Interviewer: The target is protein phosphatase 2C from Bacillota.

Target sequence: MIDTIGMTDIGNGRPSNQDAYLLRQKEKNGKLYLLAVVCDGMGGLKKGEIASHYIVEVLKQWFDETLFDGLETMGIDMIEQNLIDLIRRINQNLLLMSRRMEETKSMGSTLTLLFVEEHEFFVLNVGDSRTYWFDRDRKFVTTDHTLAELELRAGHLTKEQAKKDPRRHILIQCVGVTKDIRIDCYKGRLNPGMEFLLCTDGFYGLLEEEEIYQVEASKEQIKEWVQKCFQKVKRRGELDNLSCVIVKVPNKK

Starting minibinder: MSKREQRRNARRAERKLKELEKLFKEADVSDDVREKLDDYLGMAEVLVVMLSKIPGLFDNTNELVEEFEEVYKEFMDLLKKYGFR

This is the structural model for those sequences.
Amino acid sequence: MIDTIGMTDIGNGRPSNQDAYLLRQKEKNGKLYLLAVVCDGMGGLKKGEIASHYIVEVLKQWFDETLFDGLETMGIDMIEQNLIDLIRRINQNLLLMSRRMEETKSMGSTLTLLFVEEHEFFVLNVGDSRTYWFDRDRKFVTTDHTLAELELRAGHLTKEQAKKDPRRHILIQCVGVTKDIRIDCYKGRLNPGMEFLLCTDGFYGLLEEEEIYQVEASKEQIKEWVQKCFQKVKRRGELDNLSCVIVKVPNKK
Amino acid sequence: MSKREQRRNARRAERKLKELEKLFKEADVSDDVREKLDDYLGMAEVLVVMLSKIPGLFDNTNELVEEFEEVYKEFMDLLKKYGFR
């Protein structure tokens, strides 16, 4: 089994916690399977909580009931496609329910997701929650689906301008809001000592990059690190909900 | 509405959702009808999450129960009209 930590905190400035996360792992036929998910729900009048929890509940049922009903034998590419199709169905169901309830605003959420089959993984991302993965030598992070990021890639903003641009908070992709969502996909292999961090913007927004890329030796040290990070961002004035999930691959062998 | 009554309503909705899932799998209908059945099934799934998976989110769930029952009925009516052809 792989060491995992999940933590969420309402934070200092919100009346409710609209973040949700999921951690599931199981060994079958000598292979380890792991699913980690973080969602940042958005929308007033409890709509963000509905969206984020619906996503994690459907994904929990998929992992517990669908994955191991034969899909696990078809290979990681087929598992990934099945999950992509499911995320599109989740998106449609939230859109349909929003229309049925005659709401002027949709039930929406970001989605960042890690799936592991033994030594292979993929990451799926919609919105501005992030998955980071790294070891001593290499660092990776998902690309945010924000207007500022779009303008940065178009050459209209420098990196420093984008960090301060108010459009850094404007999502251009969101589950339950965007009709034809763009799901970014990243793939790789697990190496000993590799760490994954899935988090909402309340966690990463007031941390420096070097504070995020940490290599910890034990589950207890990782838990303490997360708690320290939560306190640090709160002291730095973070008012949003705080959530993260960490997956730590053993250092050997 | 008491918390016990809310829990009963949630469990009833969960059972009905499982019934819809089974009927959806077994339905022998056109692709167009299957798509509409899937839409009703999807809305029922969201309503069950509202009723059962987010504790304390709603003070009174009567309107959600009524909406779920309407979605359930619409699914069943569609299946009766076009099912088993």
């Amino acid at each position: 089994m792989i060491d995992t930590i999940g933590m969420t905190d309402i934070g200092n400035g919100r009346p409710s916690n609209q973040d949700a996360y999921l951690l599931r792992q199981k060994e079958k036929n000598g292979k380890l399977y792991l699913l980690a998910v973080v969602c940042d729900g958005m929308g007033g009048l409890k709509k963000g909580e509905i969206a984020s929890h619906y996503i994690v509940e459907v994904l929990k049922q998929w992992f517990d009931e669908t994955l191991f009903d034969g899909l696990e034998t078809m290979g990681i590419d087929m598992i990934e496609q099945n999950l992509i199709d499911l995320i599109r169905r989740i998106n449609q169901n939230l859109l349909l329910m929003s229309r049925r309830m005659e709401e002027t605003k949709s039930m929406g959420s970001t989605l960042t997701l890690l799936f592991v089959e033994e030594h292979e993984f993929f990451v799926l991302n919609v919105g501005d929650s992030r998955t980071y993965w790294f070891d001593r030598d290499r660092k990776f992070v998902t690309t945010d689906h924000t207007l500022a990021e779009l303008e940065l890639r178009a050459g209209h903003l420098t990196k420093e301008q984008a960090k301060k641009d108010p459009r850094r908070h404007i999502l251009i992709q969101c589950v339950g809001v965007t009709k034809d969502i763009r799901i970014d996909c990243y793939k790789g292999r697990l190496n000993p000592g590799m760490e994954f961090l899935l988090c909402t913007d309340g966690f990463y927004g007031l941390l420096e990059e070097e504070e995020i890329y940490q290599v910890e030796a034990s589950k207890e040290q990782i838990k303490e690190w997360v708690q320290k990070c939560f306190q640090k961002v709160k002291r730095r004035g973070e008012l949003d909900n705080l959530s993260c999930v960490i997956v730590k691959v053993p250092n050997k062998k | 509405m008491s918390k016990r009554e809310q829990r009963r309503n949630a469990r009833r909705a969960e059972r009905k959702l499982k019934e819809l899932e089974k009927l959806f799998k077994e339905a022998d209908v056109s692709d167009d009808v299957r798509e509409k059945l899937d839409d009703y099934l999807g809305m029922a799934e969201v309503l069950v999450v509202m009723l059962s998976k987010i504790p304390g989110l709603f003070d009174n769930t009567n309107e959600l129960v009524e909406e779920f029952e309407e979605v359930y009925k619409e699914f069943m009516d569609l299946l009766k009209k076009y099912g088993f052809r």

Designer: All structures and outcomes here are computed, and none is confirmed by experiment.

Interviewer: Does the binder gain or lose affinity with D to P at position 39, E to R at 45 and L to K at 57?

Designer: It is predicted to lose a great deal, so the starting design remains the current lead. The mutant cannot be placed reliably. Originally, D39 touches target L96, E45 bonds to target Y54 and R89, and L57 rests against target K46 and E49. Proline may disrupt the helix, and the new positive charges may repel R89 and K46.

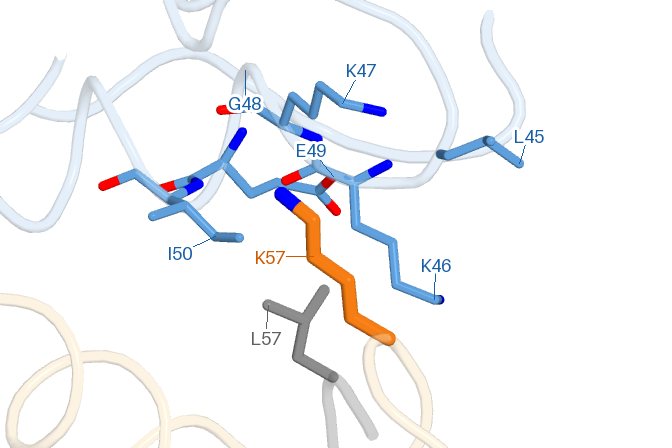
L to K at 57, overlaid on the earlier pose near target K46 and E49, with old side chains gray, new ones orange and target residues blue. The close-ups each come from a single predicted structure, whose polar contacts are dashed; some don't hold up in repeat predictions, and the text doesn't count them.

Interviewer: How do D to E at 38, G to L at 42, V to M at 46 and L to V at 47 alter the interaction?

Designer: The modelled interaction is greatly diminished. Binder positions 38 and 45 lose their salt bridges to target R89, and V47 only grazes target M97. Although M46 adds target L94, the bulkier L42 may crowd the helices.

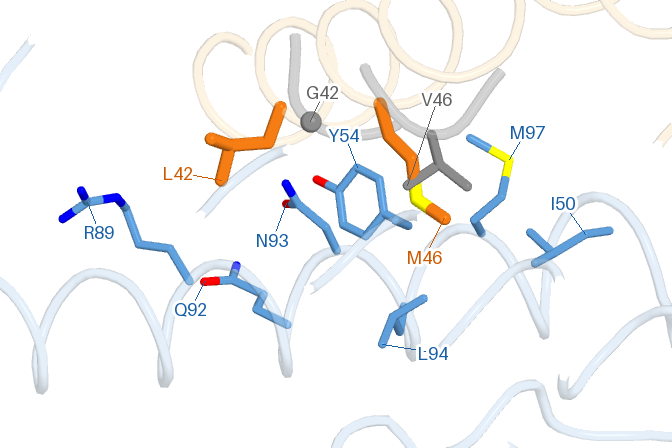
V to M at 46 and G to L at 42, near target Y54, N93 and M97.

Interviewer: After M to L at 50 and L to Y at 57, is binding more or less avid?

Designer: Less avid, the prediction suggests. Binder Y57 gains a hydrogen bond to target E49 but loses the backbone bond to K46. The shorter L50 still touches target I50 but no longer reaches M107.

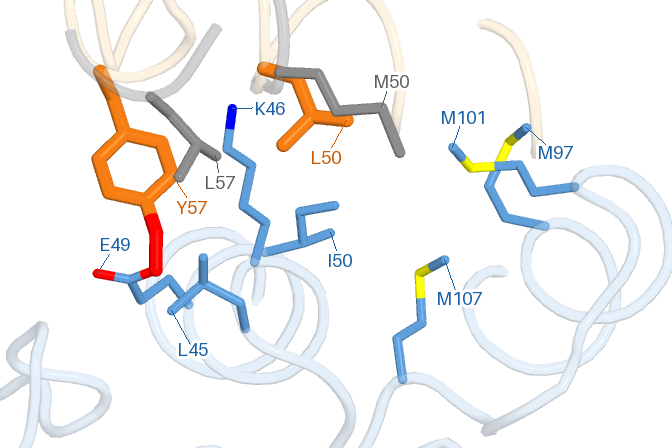
L to Y at 57 and M to L at 50, near target K46, E49 and I50.

Interviewer: Claim: D to L at 39, G to Y at 42 and L to E at 57 make a better binder. Agree?

Designer: I disagree; it is predicted to bind far worse, with no dependable pose. Binder G42 lies close to target Y54, R89 and N93, perhaps leaving no room for a ring, and E57 could repel target E49.

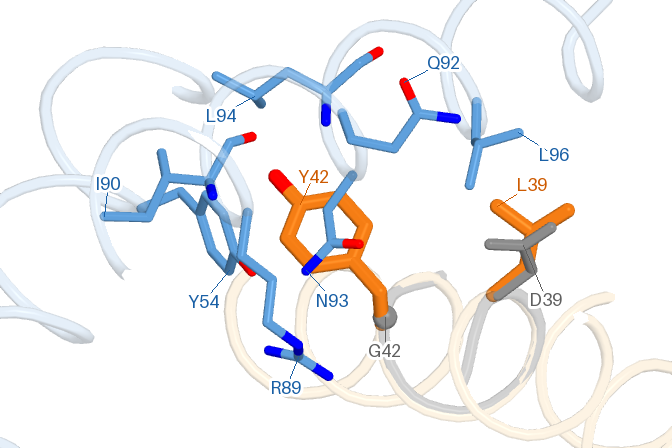
G to Y at 42 and D to L at 39, overlaid on the earlier pose near target N93 and L96.

Interviewer: Is D to E at 38 with G to Y at 42 an improvement?

Designer: No, a large predicted step backward, again without a trustworthy pose. I suspect the tyrosine's bulk, though lengthening the acid that pairs with target R89 may also matter.

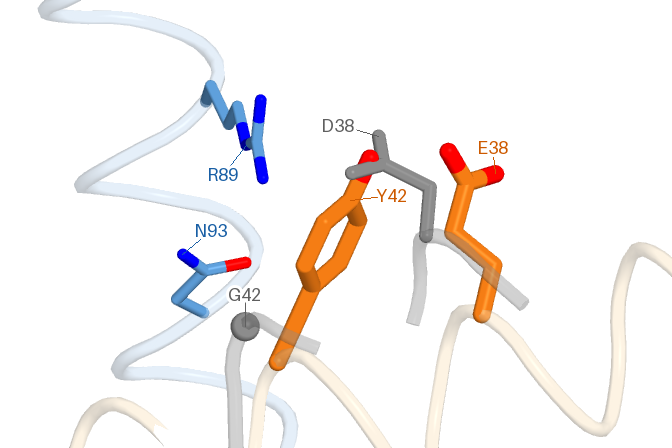
G to Y at 42 and D to E at 38, near target R89 and N93.

Interviewer: Weaker or stronger with E to P at 70 and E to I at 74?

Designer: Predicted weaker. Both glutamates, on the binder's third helix, form salt bridges with target R100. Their uncharged replacements hardly reach it, and proline may also distort the helix.

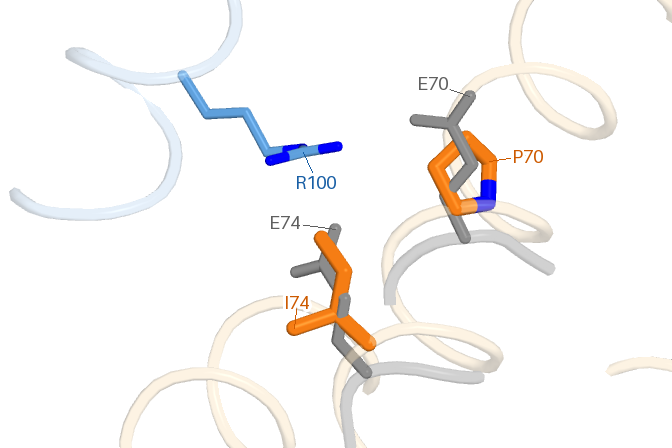
E to P at 70 and E to I at 74, beside target R100.

Interviewer: What happens to affinity with L to I at 47, K to R at 53, F to H at 58 and E to M at 70?

Designer: Predicted affinity falls. Binder I47 and R53 preserve the contacts with target M97 and E57, while H58 gives up a faint touch on target I50. M70 cannot form the R100 salt bridge, which may be the main cost.

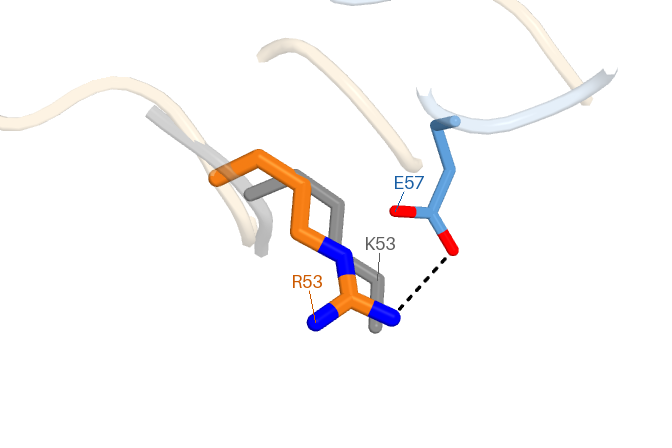
K to R at 53, beside target E57.

Interviewer: How do E to Y at 45 and L to K at 57 affect the interaction?

Designer: It is diminished in the model. Binder Y45 lies against target Y54 and V58 and hydrogen-bonds to Q61, while K57 pairs with target E49. These gains apparently fail to replace the glutamate's bonds and the leucine's contacts with target K46.

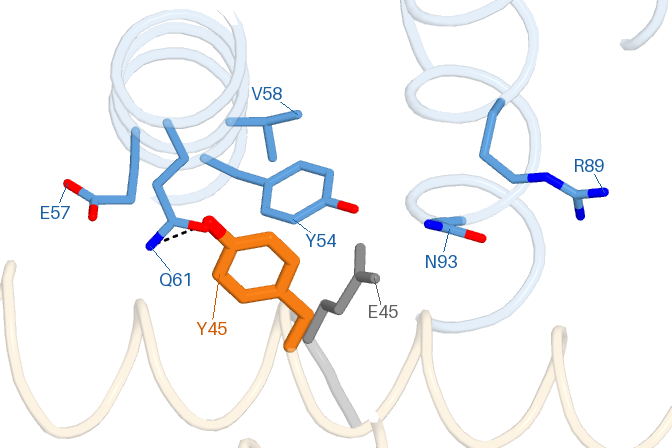
E to Y at 45, near target Y54, V58 and Q61.

Interviewer: More or less avid with E to R at 26, M to L at 43 and L to Y at 47?

Designer: More avid, by prediction, and this mutant becomes the current lead. Binder L43 keeps target L96, M97 and R100, Y47 stays on M97, and position 26 remains outside the interface. Binder M50 gains M97 but loses M107, and other contacts also go. A better fit around M97 is plausible, but the contacts don't settle it.

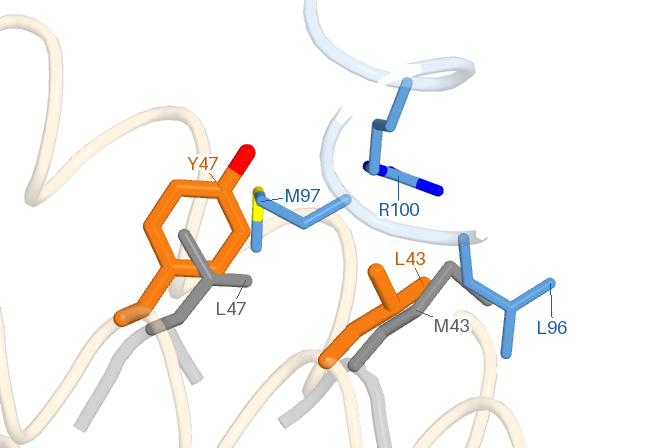
M to L at 43 and L to Y at 47, against target L96, M97 and R100.

Interviewer: Suppose I say E to W at 45 with I to Y at 54 beats that lead.

Designer: I disagree; its computed binding is worse. Binder W45 covers target Y54 and V58 but forfeits the glutamate's polar bonds. The binder's new Y54 touches target H53 and E57, abandoning E49 and the hydrophobic I50.

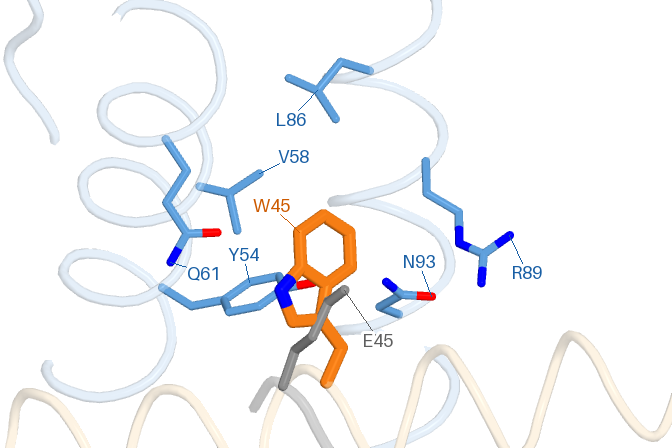
E to W at 45, near target Y54, V58 and R89.

Interviewer: Does K to E at 36 with I to M at 54 improve on the lead?

Designer: Yes, a predicted improvement, and it is the new lead. Position 36 makes no lasting contact either way. Binder M54 keeps target I50 and H53 and trades E49 for Y54, so its flexible chain may suit this hydrophobic patch. Binder F58 also settles onto I50, and E45 switches its hydrogen bond from target Y54 to N93.

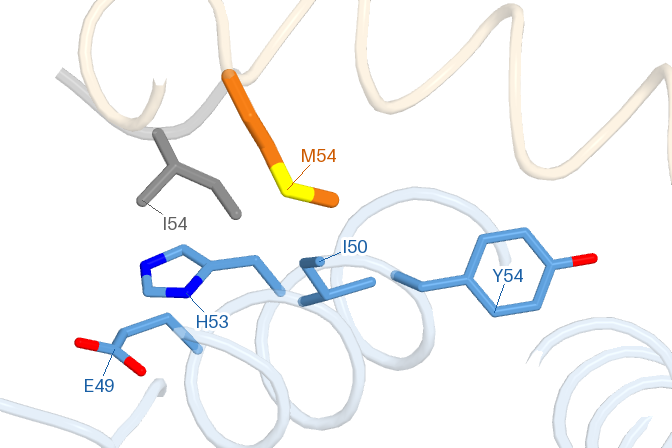
I to M at 54, among target I50, H53 and Y54.

Interviewer: Weaker or stronger with L to N at 41, D to E at 59 and E to I at 74?

Designer: Weaker, in the model. Binder positions 41 and 59 give up only marginal contacts, but I74 loses a salt bridge to target R100. Binder E67 picks one up, apparently without compensating.

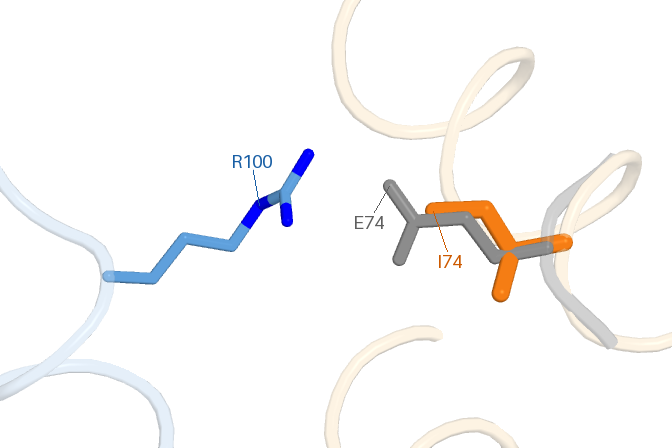
E to I at 74, near target R100.

Interviewer: Is affinity gained or lost with D to N at 39 and L to D at 41?

Designer: Much is lost, according to the prediction. The binder shifts position, N39 leaves target L96, and binder D38 and E45 both part from target R89. A charge replacing leucine may unsettle the helix's packing, though either substitution could be responsible.

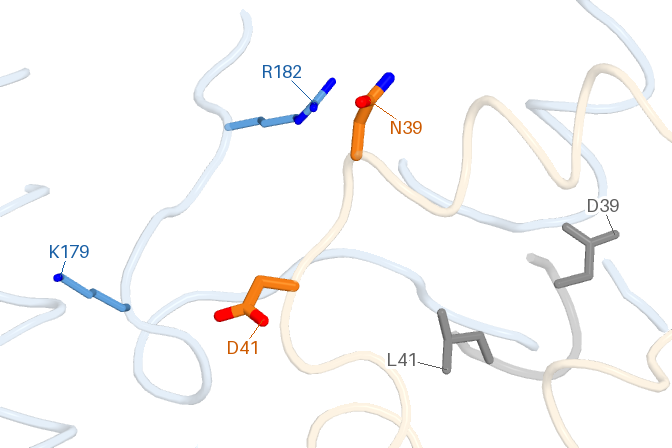
D to N at 39 and L to D at 41, with the old binder overlaid on the new pose near target K179 and R182.

Interviewer: What do E to Y at 45 and D to Y at 59 do to the interaction?

Designer: They sharply diminish it in the prediction. Binder Y45 again reaches target Y54, V58 and Q61, sacrificing bonds to R89 and N93. Position 59 still only brushes target K46, but both substitutions remove an acid near a positive residue, which may hurt.

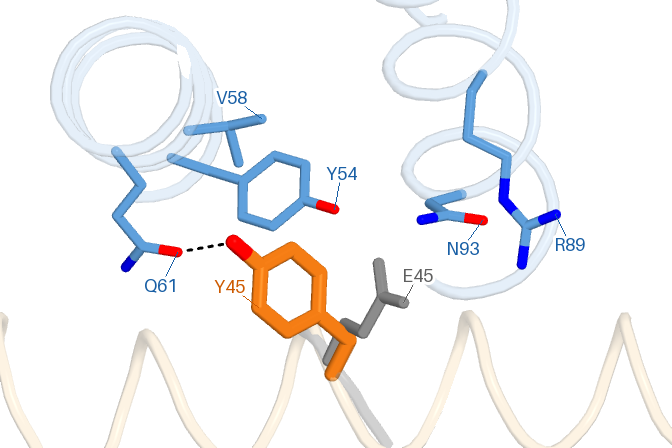
E to Y at 45, near target Y54, Q61 and R89.

Interviewer: More or less avid after D to Q at 38, G to Y at 42, V to E at 46 and D to Y at 59?

Designer: Far less avid, as modelled, and no reliable pose emerges. Besides the bulk at 42, binder E46 would bury a charge where valine fits against target Y54 and M97, and Q38 cannot form a salt bridge with R89.

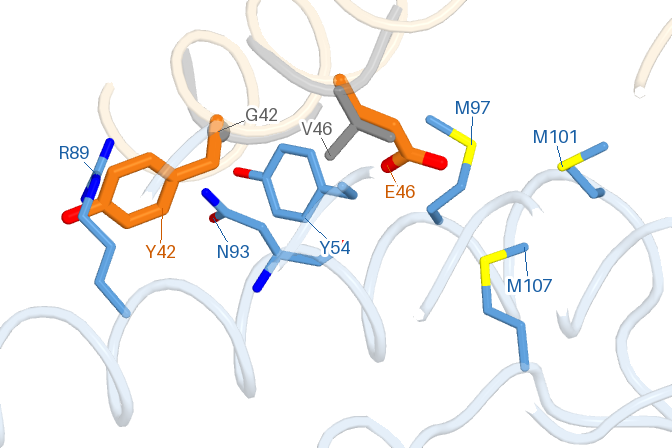
V to E at 46 and G to Y at 42, overlaid on the earlier pose near target Y54, N93 and M97.

Interviewer: Claim: D to A at 38, V to W at 46, L to F at 57 and V to M at 71 bind better.

Designer: I disagree; predicted binding is worse. Binder A38 loses target R89, W46 loses N93, and F57 gains H53 but loses K46. M71 and E70 both loosen from target R100. The larger side chains may fit less snugly.

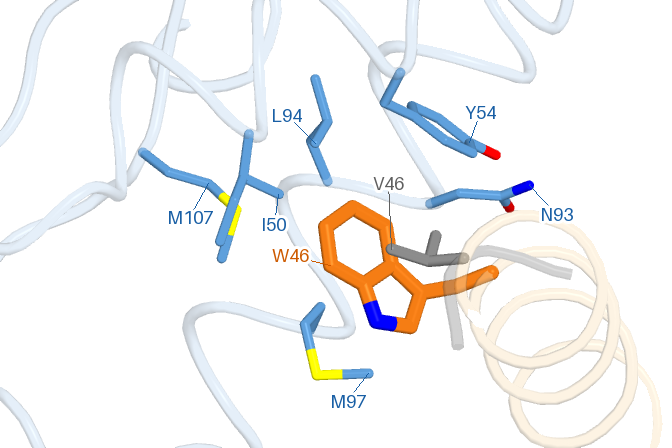
V to W at 46, near target Y54, N93 and M97.

Interviewer: Is E to D at 45, G to F at 56, Y to H at 82 and R to A at 85 an improvement?

Designer: Yes, the prediction improves, and this becomes the lead. Binder D45 hydrogen-bonds to target Y54 instead of engaging R89 and N93, so that salt bridge looks dispensable. F56 adds a ring against target H53, where glycine offered nothing, while positions 82 and 85 make no steady contact. Either new contact could explain the gain.

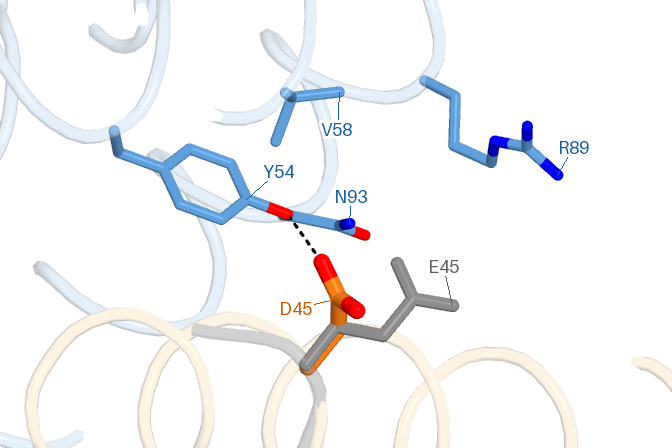
E to D at 45, near target Y54, R89 and N93.

Interviewer: Weaker or stronger with G to N at 42, D to I at 45, K to R at 53 and E to D at 70?

Designer: Predicted much weaker. Binder N42 presses against target N93, and R53 forms a salt bridge with target E57. However, I45 cannot hydrogen-bond to Y54, and D70 seems too short to bridge to R100.

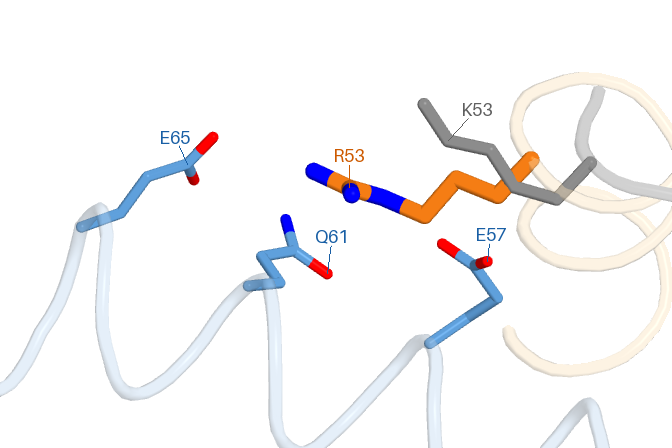
K to R at 53, near target E57 and Q61.

Interviewer: Which design is best overall?

Designer: The current lead, predicted to bind far better than the start. It carries R26, E36, L43, D45, Y47, M54, F56, H82 and A85.

Final sequence: MSKREQRRNARRAERKLKELEKLFKRADVSDDVREELDDYLGLADVYVVMLSKMPFLFDNTNELVEEFEEVYKEFMDLLKKHGFA

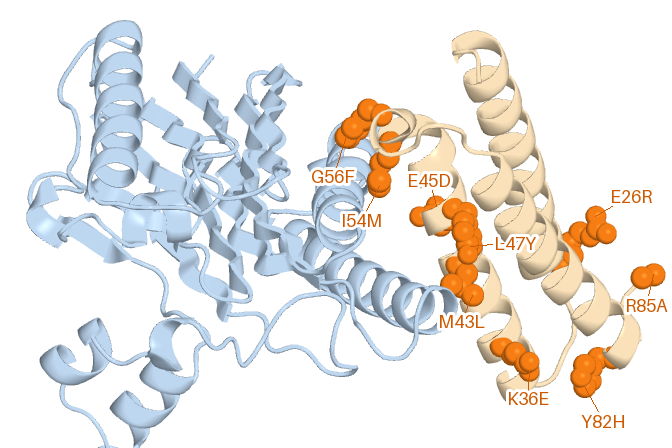
The final complex, with the target pale blue, the binder pale orange and side chains that differ from the start as orange spheres.

Interviewer: What does this target want from a binder?

Designer: The predictions favor a largely hydrophobic face on the binder's second helix. L43, V46 and Y47 surround target M97, V49 meets target Y54, and M50, M54 and F56 cover the patch at I50 and H53. L57 adds packing and a backbone bond to target K46, and K53 lies against E57. Acids are favored at binder position 45, near target Y54, and at 70 and 74, where glutamates join V71 around R100.

They also favor keeping G42, D38 and D39. Avoid added bulk at 42 or 46, charged or aromatic residues at 57, non-acidic residues at 45, and helix prolines. Since substitutions always come in groups here, each preference is an inference.